The binder covers a patch of a DUF1194 domain-containing protein from Hyphomicrobiales where two helices lie beside strands and loops. Leucine, valine and phenylalanine side chains make much of this surface hydrophobic, with arginines and acidic residues among and around them.

Target sequence: MSRLKSFTVSACLLAGQIWPATAANPPEVDAAIVFAVDSSTSIDPVRADRQRLGHAEALRSREVVAAIKQGRAGCIAVTYFEWASVGSLRTVLPWRLVCNEAQANAAAEAIEQYGDTGRGRSRGGRTSISFAIDAASLSLRAWEGKAAKTVIDVSVNGTNNDGLPVEVSRRQALAEGHVINAIALDRSEEGVTHDLPGYLHAAVIGGPGAFVAVSKDPADYVRALRRKLVVEISGLDWPADAATSIYVR

Starting sequence of the 65-residue minibinder: MTLEELLDKVEEKVEEHEDDLYEILDEVVDDIMGHPDVEVAEEDEEDVFNTLKRLLKNFKIALER

Backbone model:
């Protein structure tokens, strides 16, 4: 039997059509956002679920979708990767346009289904924020589109302990015009990192309106990330004292 | 070329030049950027060059630990 199944009625109909115009110009978006999500050893399954499910829920939320649609272009571009030690990177969501609820839901589903669960990881993961920032900068340069702003969103529960100092990567990312924002997965009283929000504020974030969001529990994480995304997408300036947006618990 | 494939090339170069990387760093970056699958817009070349240079250093430090 020949490979007639490759000529299914559906496939033949598609093959017989002249494709209408493919977008000739690169997409223009209000923001291009890299989600750089910590998958180091200290991210246990509870924290992995918080990050993965929280990003998915925030991205498809009514508030974030409304903010996207109200922008000048009415779209954003997003990508989502997980990082740990230098060289440890896994792309969960390649660059996708998000202009409406269906696209937001599709992106959120991919993050939920393919994101880190804190189980089955390869051996030992350190925390190289410098590597994460450099990888995000390359991803933004490789993305074939035009964005009114470019954002590196770091979700992390510890300080940089692998590779180059964060400042060398941070300085270059800022020089390239990116904004670096962060969400602190844990508070300092949990004993992983003394004053993680203070560290992120001093060493990691940068650019116009940069801020650190703080999470204590799953509900706070989703709420903080949702608010963070709305600010990033809407073009509102979060005050220079981004510490006022930090939830201290 | 994916981000992961580019990062693999960076790691390969660090391993190949384990003893002399810092001496020939610019040449190693040029070799990576000269690869036919690495497509960089002219206006982005300097920023990509500088970021690859940092990534090479980052990988080198990680291998030495």
């Amino acid at each position: 039997m020949s490979r007639l199944k490759s000529f299914t009625v559906s496939a033949c109909l598609l093959a017989g059509q002249i494709w209408p115009a493919t977008a000739a110009n690169p997409p223009e978006v209000d923001a291009a956002i890299v989600f750089a999500v910590d998958s180091s050893t200290s991210i246990d399954p509870v924290r992995a679920d918080r990050q993965r499910l929280g990003h998915a829920e925030a991205l498809r939320s009514r508030e974030v979708v409304a903010a996207i649609k109200q922008g000048r272009a009415g779209c954003i571009a997003v990508t989502y990767f997980e990082w740990a030690s230098v060289g440890s990177l896994r792309t969960v969501l390649p660059w996708r346009l998000v202009c409406n609820e269906a696209q937001a839901n599709a992106a959120a589903e991919a993050i939920e289904q393919y994101g880190d669960t804190g189980r089955g990881r390869s051996r030992g993961g350190r925390t190289s924020i410098s590597f994460a920032i450099d990888a995000a900068s390359l991803s933004l340069r490789a993305w074939e589109g035009k964005a009114a702003k470019t954002v590196i969103d770091v979700s992390v529960n510890g300080t940089n302990n692998d590779g180059l100092p964060v400042e060398v990567s941070r300085r270059q990312a800022l020089a390239e015009g990116h904004v670096i924002n962060a969400i602190a997965l844990d508070r300092s009283e949990e004993g992983v990192t003394h004053d993680l929000p203070g560290y992120l504020h001093a060493a990691v974030i940068g650019g116009p309106g940069a801020f650190v969001a703080v999470s204590k529990d799953p509900a706070d994480y989703v709420r903080a990330l949702r608010r963070k995304l709305v600010v990033e997408i809407s073009g509102l300036d979060w005050p220079a004292d981004a510490a006022t947006s930090i939830y201290v618990r | 070329m994916t981000l992961e494939e580019l990062l693999d090339k960076v790691e390969e170069k660090v391993e190949e030049h384990e003893d002399d990387l810092y001496e020939i760093l610019d040449e190693v970056v040029d070799d990576i950027m000269g690869h036919p699958d690495v497509e960089v817009a002219e206006e982005d070349e300097e920023d990509v060059f500088n970021t690859l240079k940092r990534l090479l250093k980052n990988f080198k430090i990680a291998l030495e630990r």

All structures and effects on binding described here are computed, and none is measured. The binder meets the target mainly through its first and third helices. Each variant makes one swap in the parent sequence, meaning the best design so far, and is compared with it.

Val48Trp enlarges a residue of the binder's third helix that rests against target Arg141. Predicted affinity decreases. The tryptophan reaches target Leu138 and Ala142 as well as Arg141, but binder Asp47, Thr51 and Arg54 each lose a contact, suggesting that the bulky ring disturbs the seating of the helix.

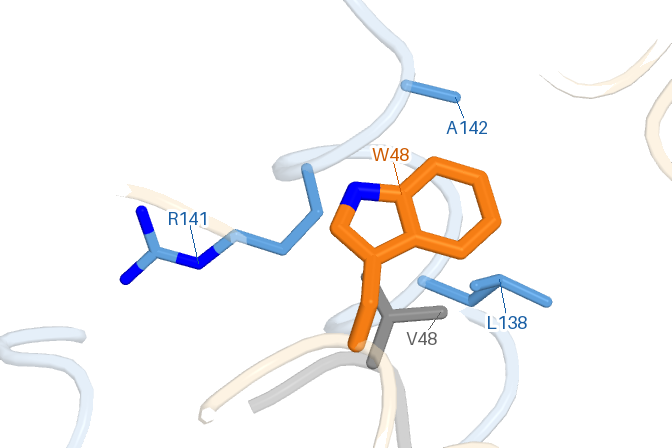
Val48Trp, with the old side chain in gray, the new one in orange, and target Leu138, Arg141 and Ala142 in blue. In every panel, a dashed line is a polar contact in that particular model; only those that persist from model to model count as bonds in the text.

Asp47Glu lengthens a third-helix side chain that forms a salt bridge with target Arg141, hydrogen-bonds to Gln172 and lies near the like-charged Glu176. The variant underperforms in silico. Glutamate stays beside Arg141 and Glu176 but loses both polar bonds, probably because the extra methylene misplaces its carboxylate.

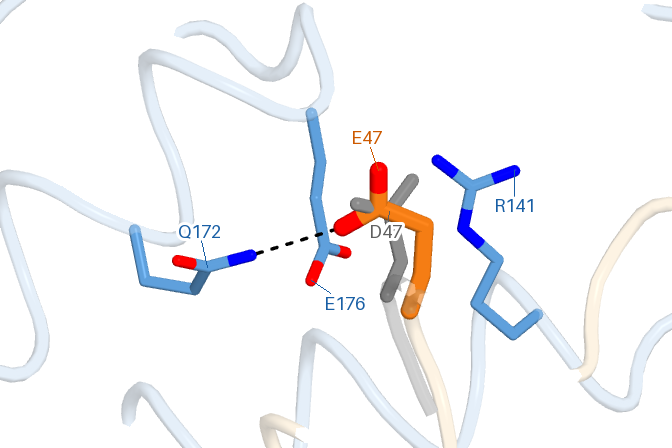
Asp47Glu beside target Arg141, Gln172 and Glu176.

Asp47Asn removes the charge from the same partner of target Arg141 while preserving its shape. This is predicted to weaken binding. Asparagine keeps the hydrogen bond to target Gln172 and avoids repulsion from Glu176, but loses Arg141. Both replacements give up the salt bridge, so it is likely the aspartate's main contribution.

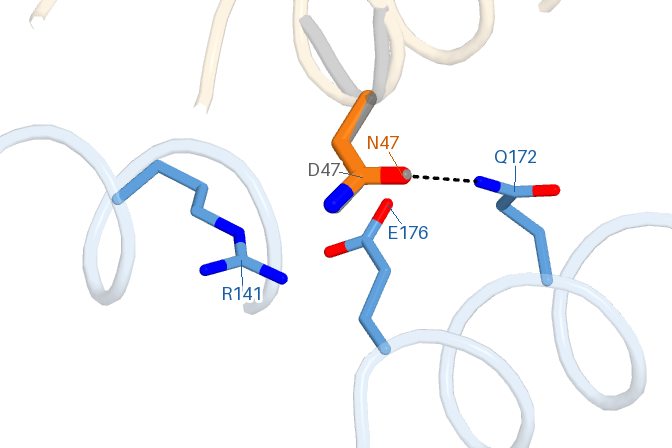
Asp47Asn with target Arg141, Gln172 and Glu176.

Leu52Tyr alters a third-helix residue that only grazes target Leu138. The variant is far inferior by the score, and no reliable bound arrangement emerges. With so little target contact to lose, the trouble may lie in fitting a larger, more polar side chain into the binder's own fold.

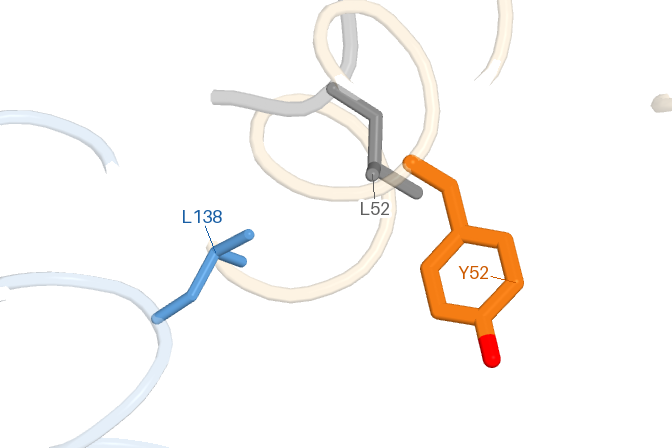
Leu52Tyr overlaid on the parent's pose, near target Leu138.

Leu6Val shortens a side chain of the first helix that leans on target Leu138. Predicted affinity is essentially unchanged, and leucine stays. Valine hardly reaches Leu138, which suggests that this particular contact contributes little.

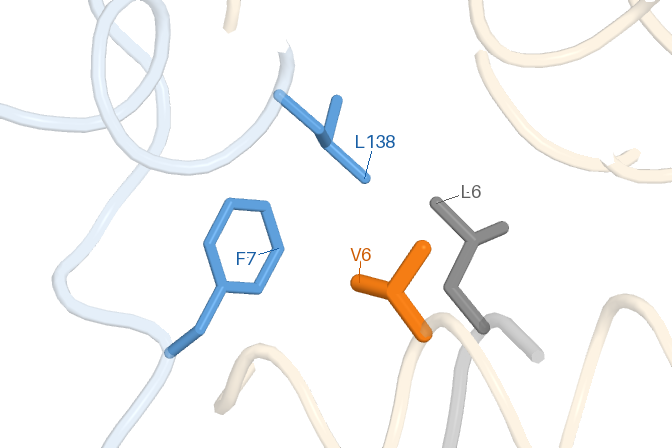
Leu6Val with target Phe7 and Leu138.

Thr51Ile replaces a third-helix residue that touches target Asp134 and Leu138 and hydrogen-bonds to Glu176. The variant outperforms in silico and becomes the parent sequence. Isoleucine lies against target Asp134, Ser137, Leu138 and Glu176. Its fuller packing may outweigh the loss of two hydrogen bonds, the threonine's own and that between binder Asp47 and target Gln172.

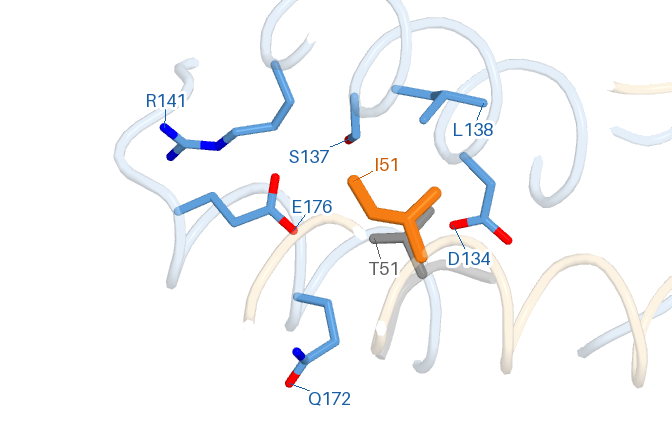
Thr51Ile among target Asp134, Ser137, Leu138 and Glu176.

Phe59Val takes from the third helix an aromatic ring that covers target Val86 and Gly87. Predicted affinity decreases sharply. Valine scarcely meets Val86, and binder Lys57, Asn58 and Ile61 lose contacts with target Leu164, Ser130 and Gly163, respectively. The broad ring probably seats this whole end of the helix against the target's loops.

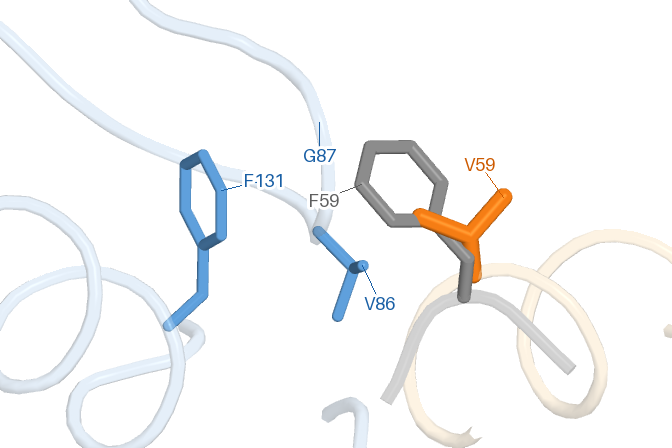
Phe59Val facing target Val86, Gly87 and Phe131.

Glu39Thr changes a binder loop residue with no lasting contact to the target. The variant is about level by the score and is not kept. Threonine makes no stable contact either, consistent with a position outside the interface.

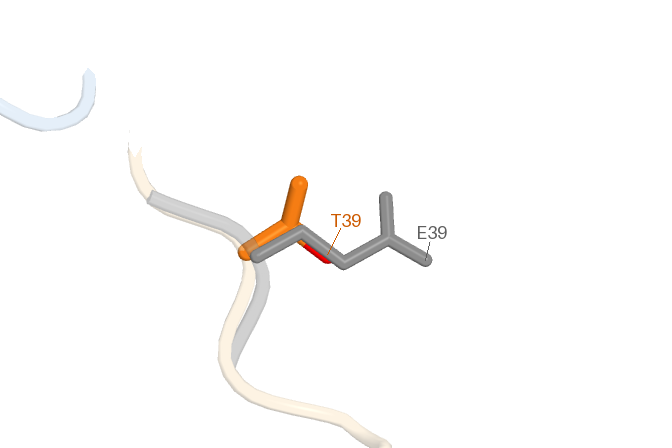
Glu39Thr, with no target residue close enough to be drawn.

Leu3Asn puts an amide in the first helix, where leucine nestles against target Leu89 and Leu138. The swap is expected to hurt greatly, and the binder can no longer be placed with confidence. Asparagine would probably have to shed water here without finding hydrogen-bond partners among the hydrophobic side chains.

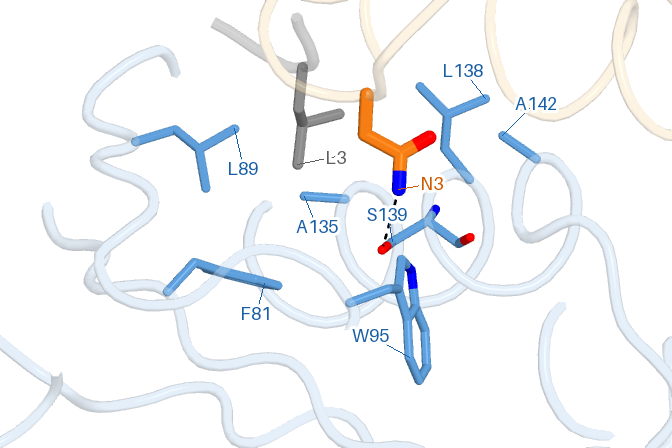
Leu3Asn among target Phe81, Leu89, Trp95 and Leu138.

Asp44Asn neutralizes a residue early in the third helix that touches target Arg141 and forms a salt bridge with it. Predicted affinity increases, and the swap joins Ile51 in the parent sequence. Asparagine still touches Arg141 and now hydrogen-bonds to its backbone. Since binder Asp47 already pairs with this arginine, a backbone bond may be worth more than a second negative charge.

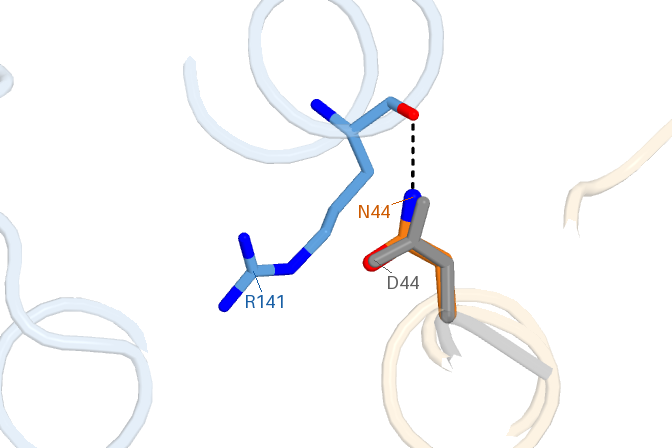
Asp44Asn beside target Arg141.

Val40Thr exchanges a methyl for a hydroxyl in a binder loop, at a residue that makes no persistent target contact. The variant underperforms badly in silico and yields no dependable model of the complex. Interface contacts do not explain this, though the valine may help hold the binder's own structure together.

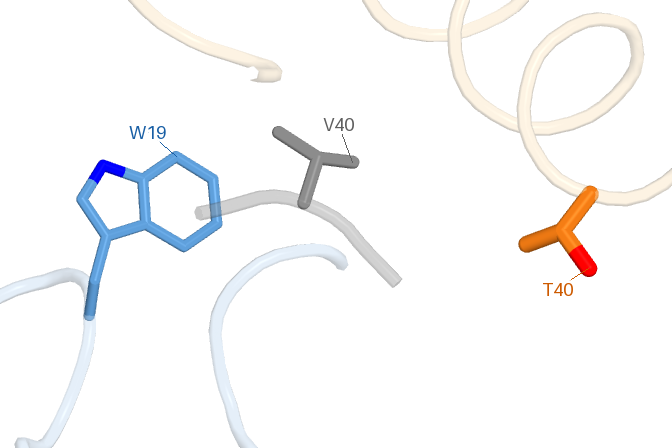
Val40Thr overlaid on the parent's pose, near target Trp19.

Leu52Tyr comes up again, now alongside Asn44 and Ile51, with the leucine still just brushing target Leu138. It is predicted to weaken binding severely, and the placement is once more uncertain. The same result in two backgrounds supports the idea that tyrosine fits the binder poorly here.

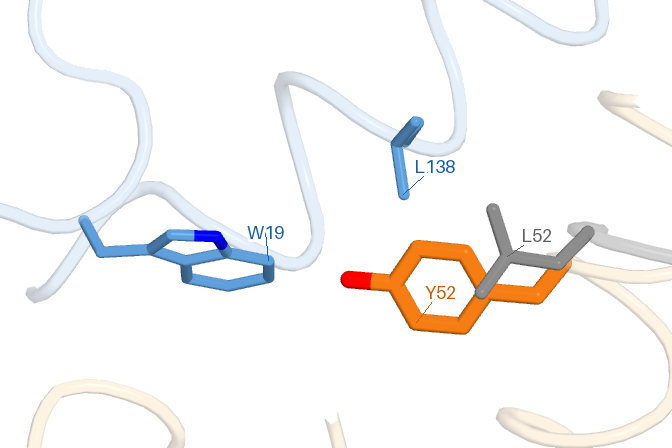
Leu52Tyr overlaid on the updated parent's pose, near target Leu138.

Ile51His introduces a polar ring where the third-helix isoleucine meets target Asp134, Ser137 and Leu138. By the score, the variant is much inferior. There is no trustworthy pose to inspect, but a rigid imidazole may be too wide for the space between the binder and target helices.

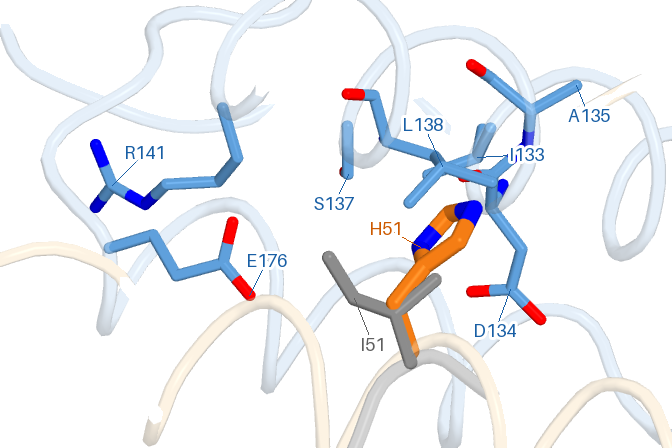
Ile51His overlaid on the parent's pose, with target Asp134, Ser137, Leu138 and Glu176.

Ile51Met offers a longer, unbranched hydrophobic chain to the same site on target Asp134, Ser137 and Leu138. A large decrease in predicted affinity follows. Methionine keeps Ser137 and Leu138 but trades Asp134 for Arg141, while binder Val48 loses Arg141 and binder Asn58 loses its hydrogen bond to target Ser130. Hydrophobicity alone seems insufficient, and the extra length may crowd the neighbors.

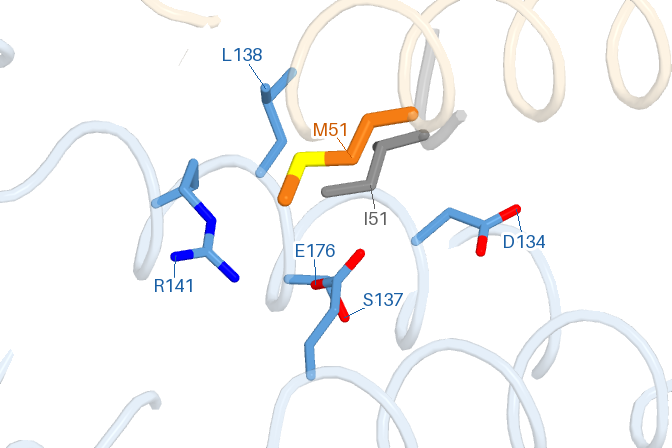
Ile51Met among target Asp134, Ser137, Leu138 and Arg141.

Asp8Phe adds an aromatic ring to the first helix, at a position that does not steadily engage the target. Predicted binding stays about the same, so aspartate remains. The phenylalanine finds no regular partner, and presumably adds little buried surface.

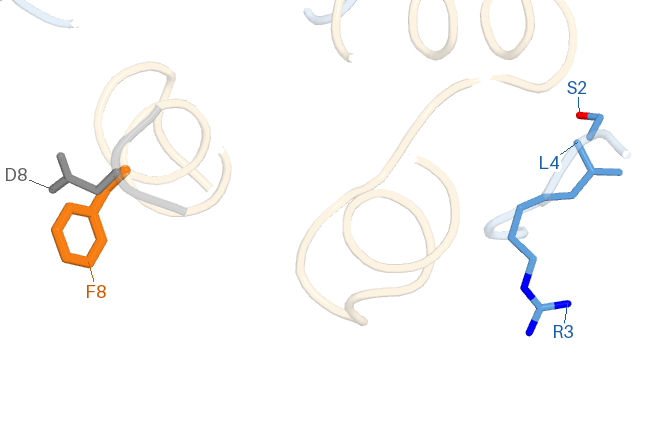
Asp8Phe with target Ser2, Arg3 and Leu4.

Ala62Leu enlarges a residue near the end of the third helix that sits against target Val86. This is expected to hurt considerably. Leucine still touches Val86, but binder Lys57, Asn58 and Ile61 lose the same contacts as with Phe59Val. The larger side chain likely props the helix away from a surface that alanine lets it approach closely.

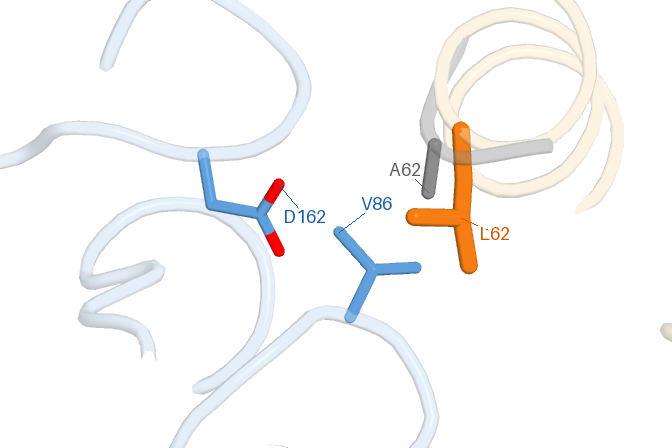
Ala62Leu near target Val86 and Asp162.

Ile51Ser places a small hydroxyl side chain where isoleucine contacts target Asp134, Ser137 and Leu138. The two perform about equally in silico, and isoleucine is retained. Serine touches Leu138 and hydrogen-bonds to target Glu176, while binder Val48 and Leu55 gain contact with Leu138, which may compensate for the lost bulk. The site thus seems to limit size and shape more than polarity. The contacts do not clearly explain why serine matches isoleucine when threonine, in an earlier background, does not.

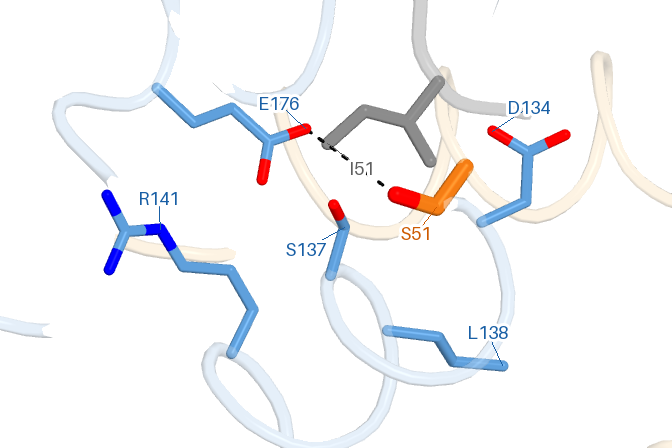
Ile51Ser among target Asp134, Ser137, Leu138 and Glu176.

Asn58His changes a third-helix residue that lies against target Val86, Gly163 and Leu164 and hydrogen-bonds to Ser130 and the Leu164 backbone. The variant is superior by the score and is carried forward. Histidine keeps that packing and the backbone bond, adds packing against target Ser130 and Phe131, and hydrogen-bonds to Asp134 instead of Ser130. Binder Phe59 also gains Phe131, while binder Ile51 loses Asp134. The imidazole probably suits this mixed site by offering both a flat face and polar nitrogens.

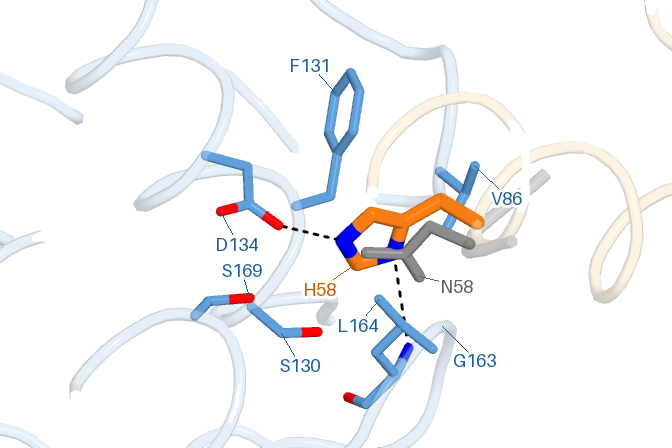
Asn58His among target Val86, Ser130, Phe131, Asp134, Gly163 and Leu164.

The best design overall combines Asp44Asn, Thr51Ile and Asn58His. It is far superior to the starting design by the score, and its interface is predicted with confidence.

Final sequence: MTLEELLDKVEEKVEEHEDDLYEILDEVVDDIMGHPDVEVAEENEEDVFNILKRLLKHFKIALER

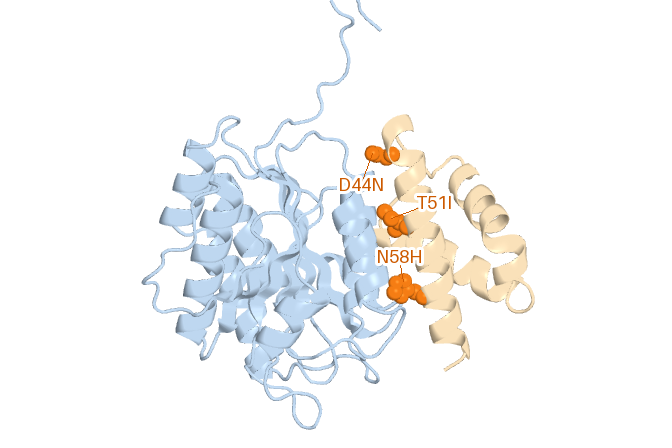
The whole final complex, with the target in pale blue, the binder in pale orange and the side chains that differ from the start as orange spheres.

Against this target, the predictions favor hydrophobic anchors on both contacting helices of the binder: Leu3 against target Phe81, Leu89 and Leu138, and Phe59 over target Val86, Gly87 and Phe131. Near Phe59, they favor histidine at binder position 58, linking target Asp134 and the Leu164 backbone, and a small alanine at 62. Position 51 takes isoleucine, or serine about equally well. Target Arg141 is best served by an aspartate at binder position 47 for the salt bridge and a neutral asparagine at 44 for its backbone. Binder Glu4, Leu7, Arg54, Leu55 and Arg65 also make modelled contacts, although no swap tests them.

The swaps tried at binder positions 6, 8 and 39 make little predicted difference. The predictions argue against added bulk at 48 and 62, a long or ring-shaped side chain at 51, a polar residue at 3, a small one at 59, and loss of the salt bridge at 47. They also favor keeping binder Val40 and Leu52, even though these have little or no contact with the target.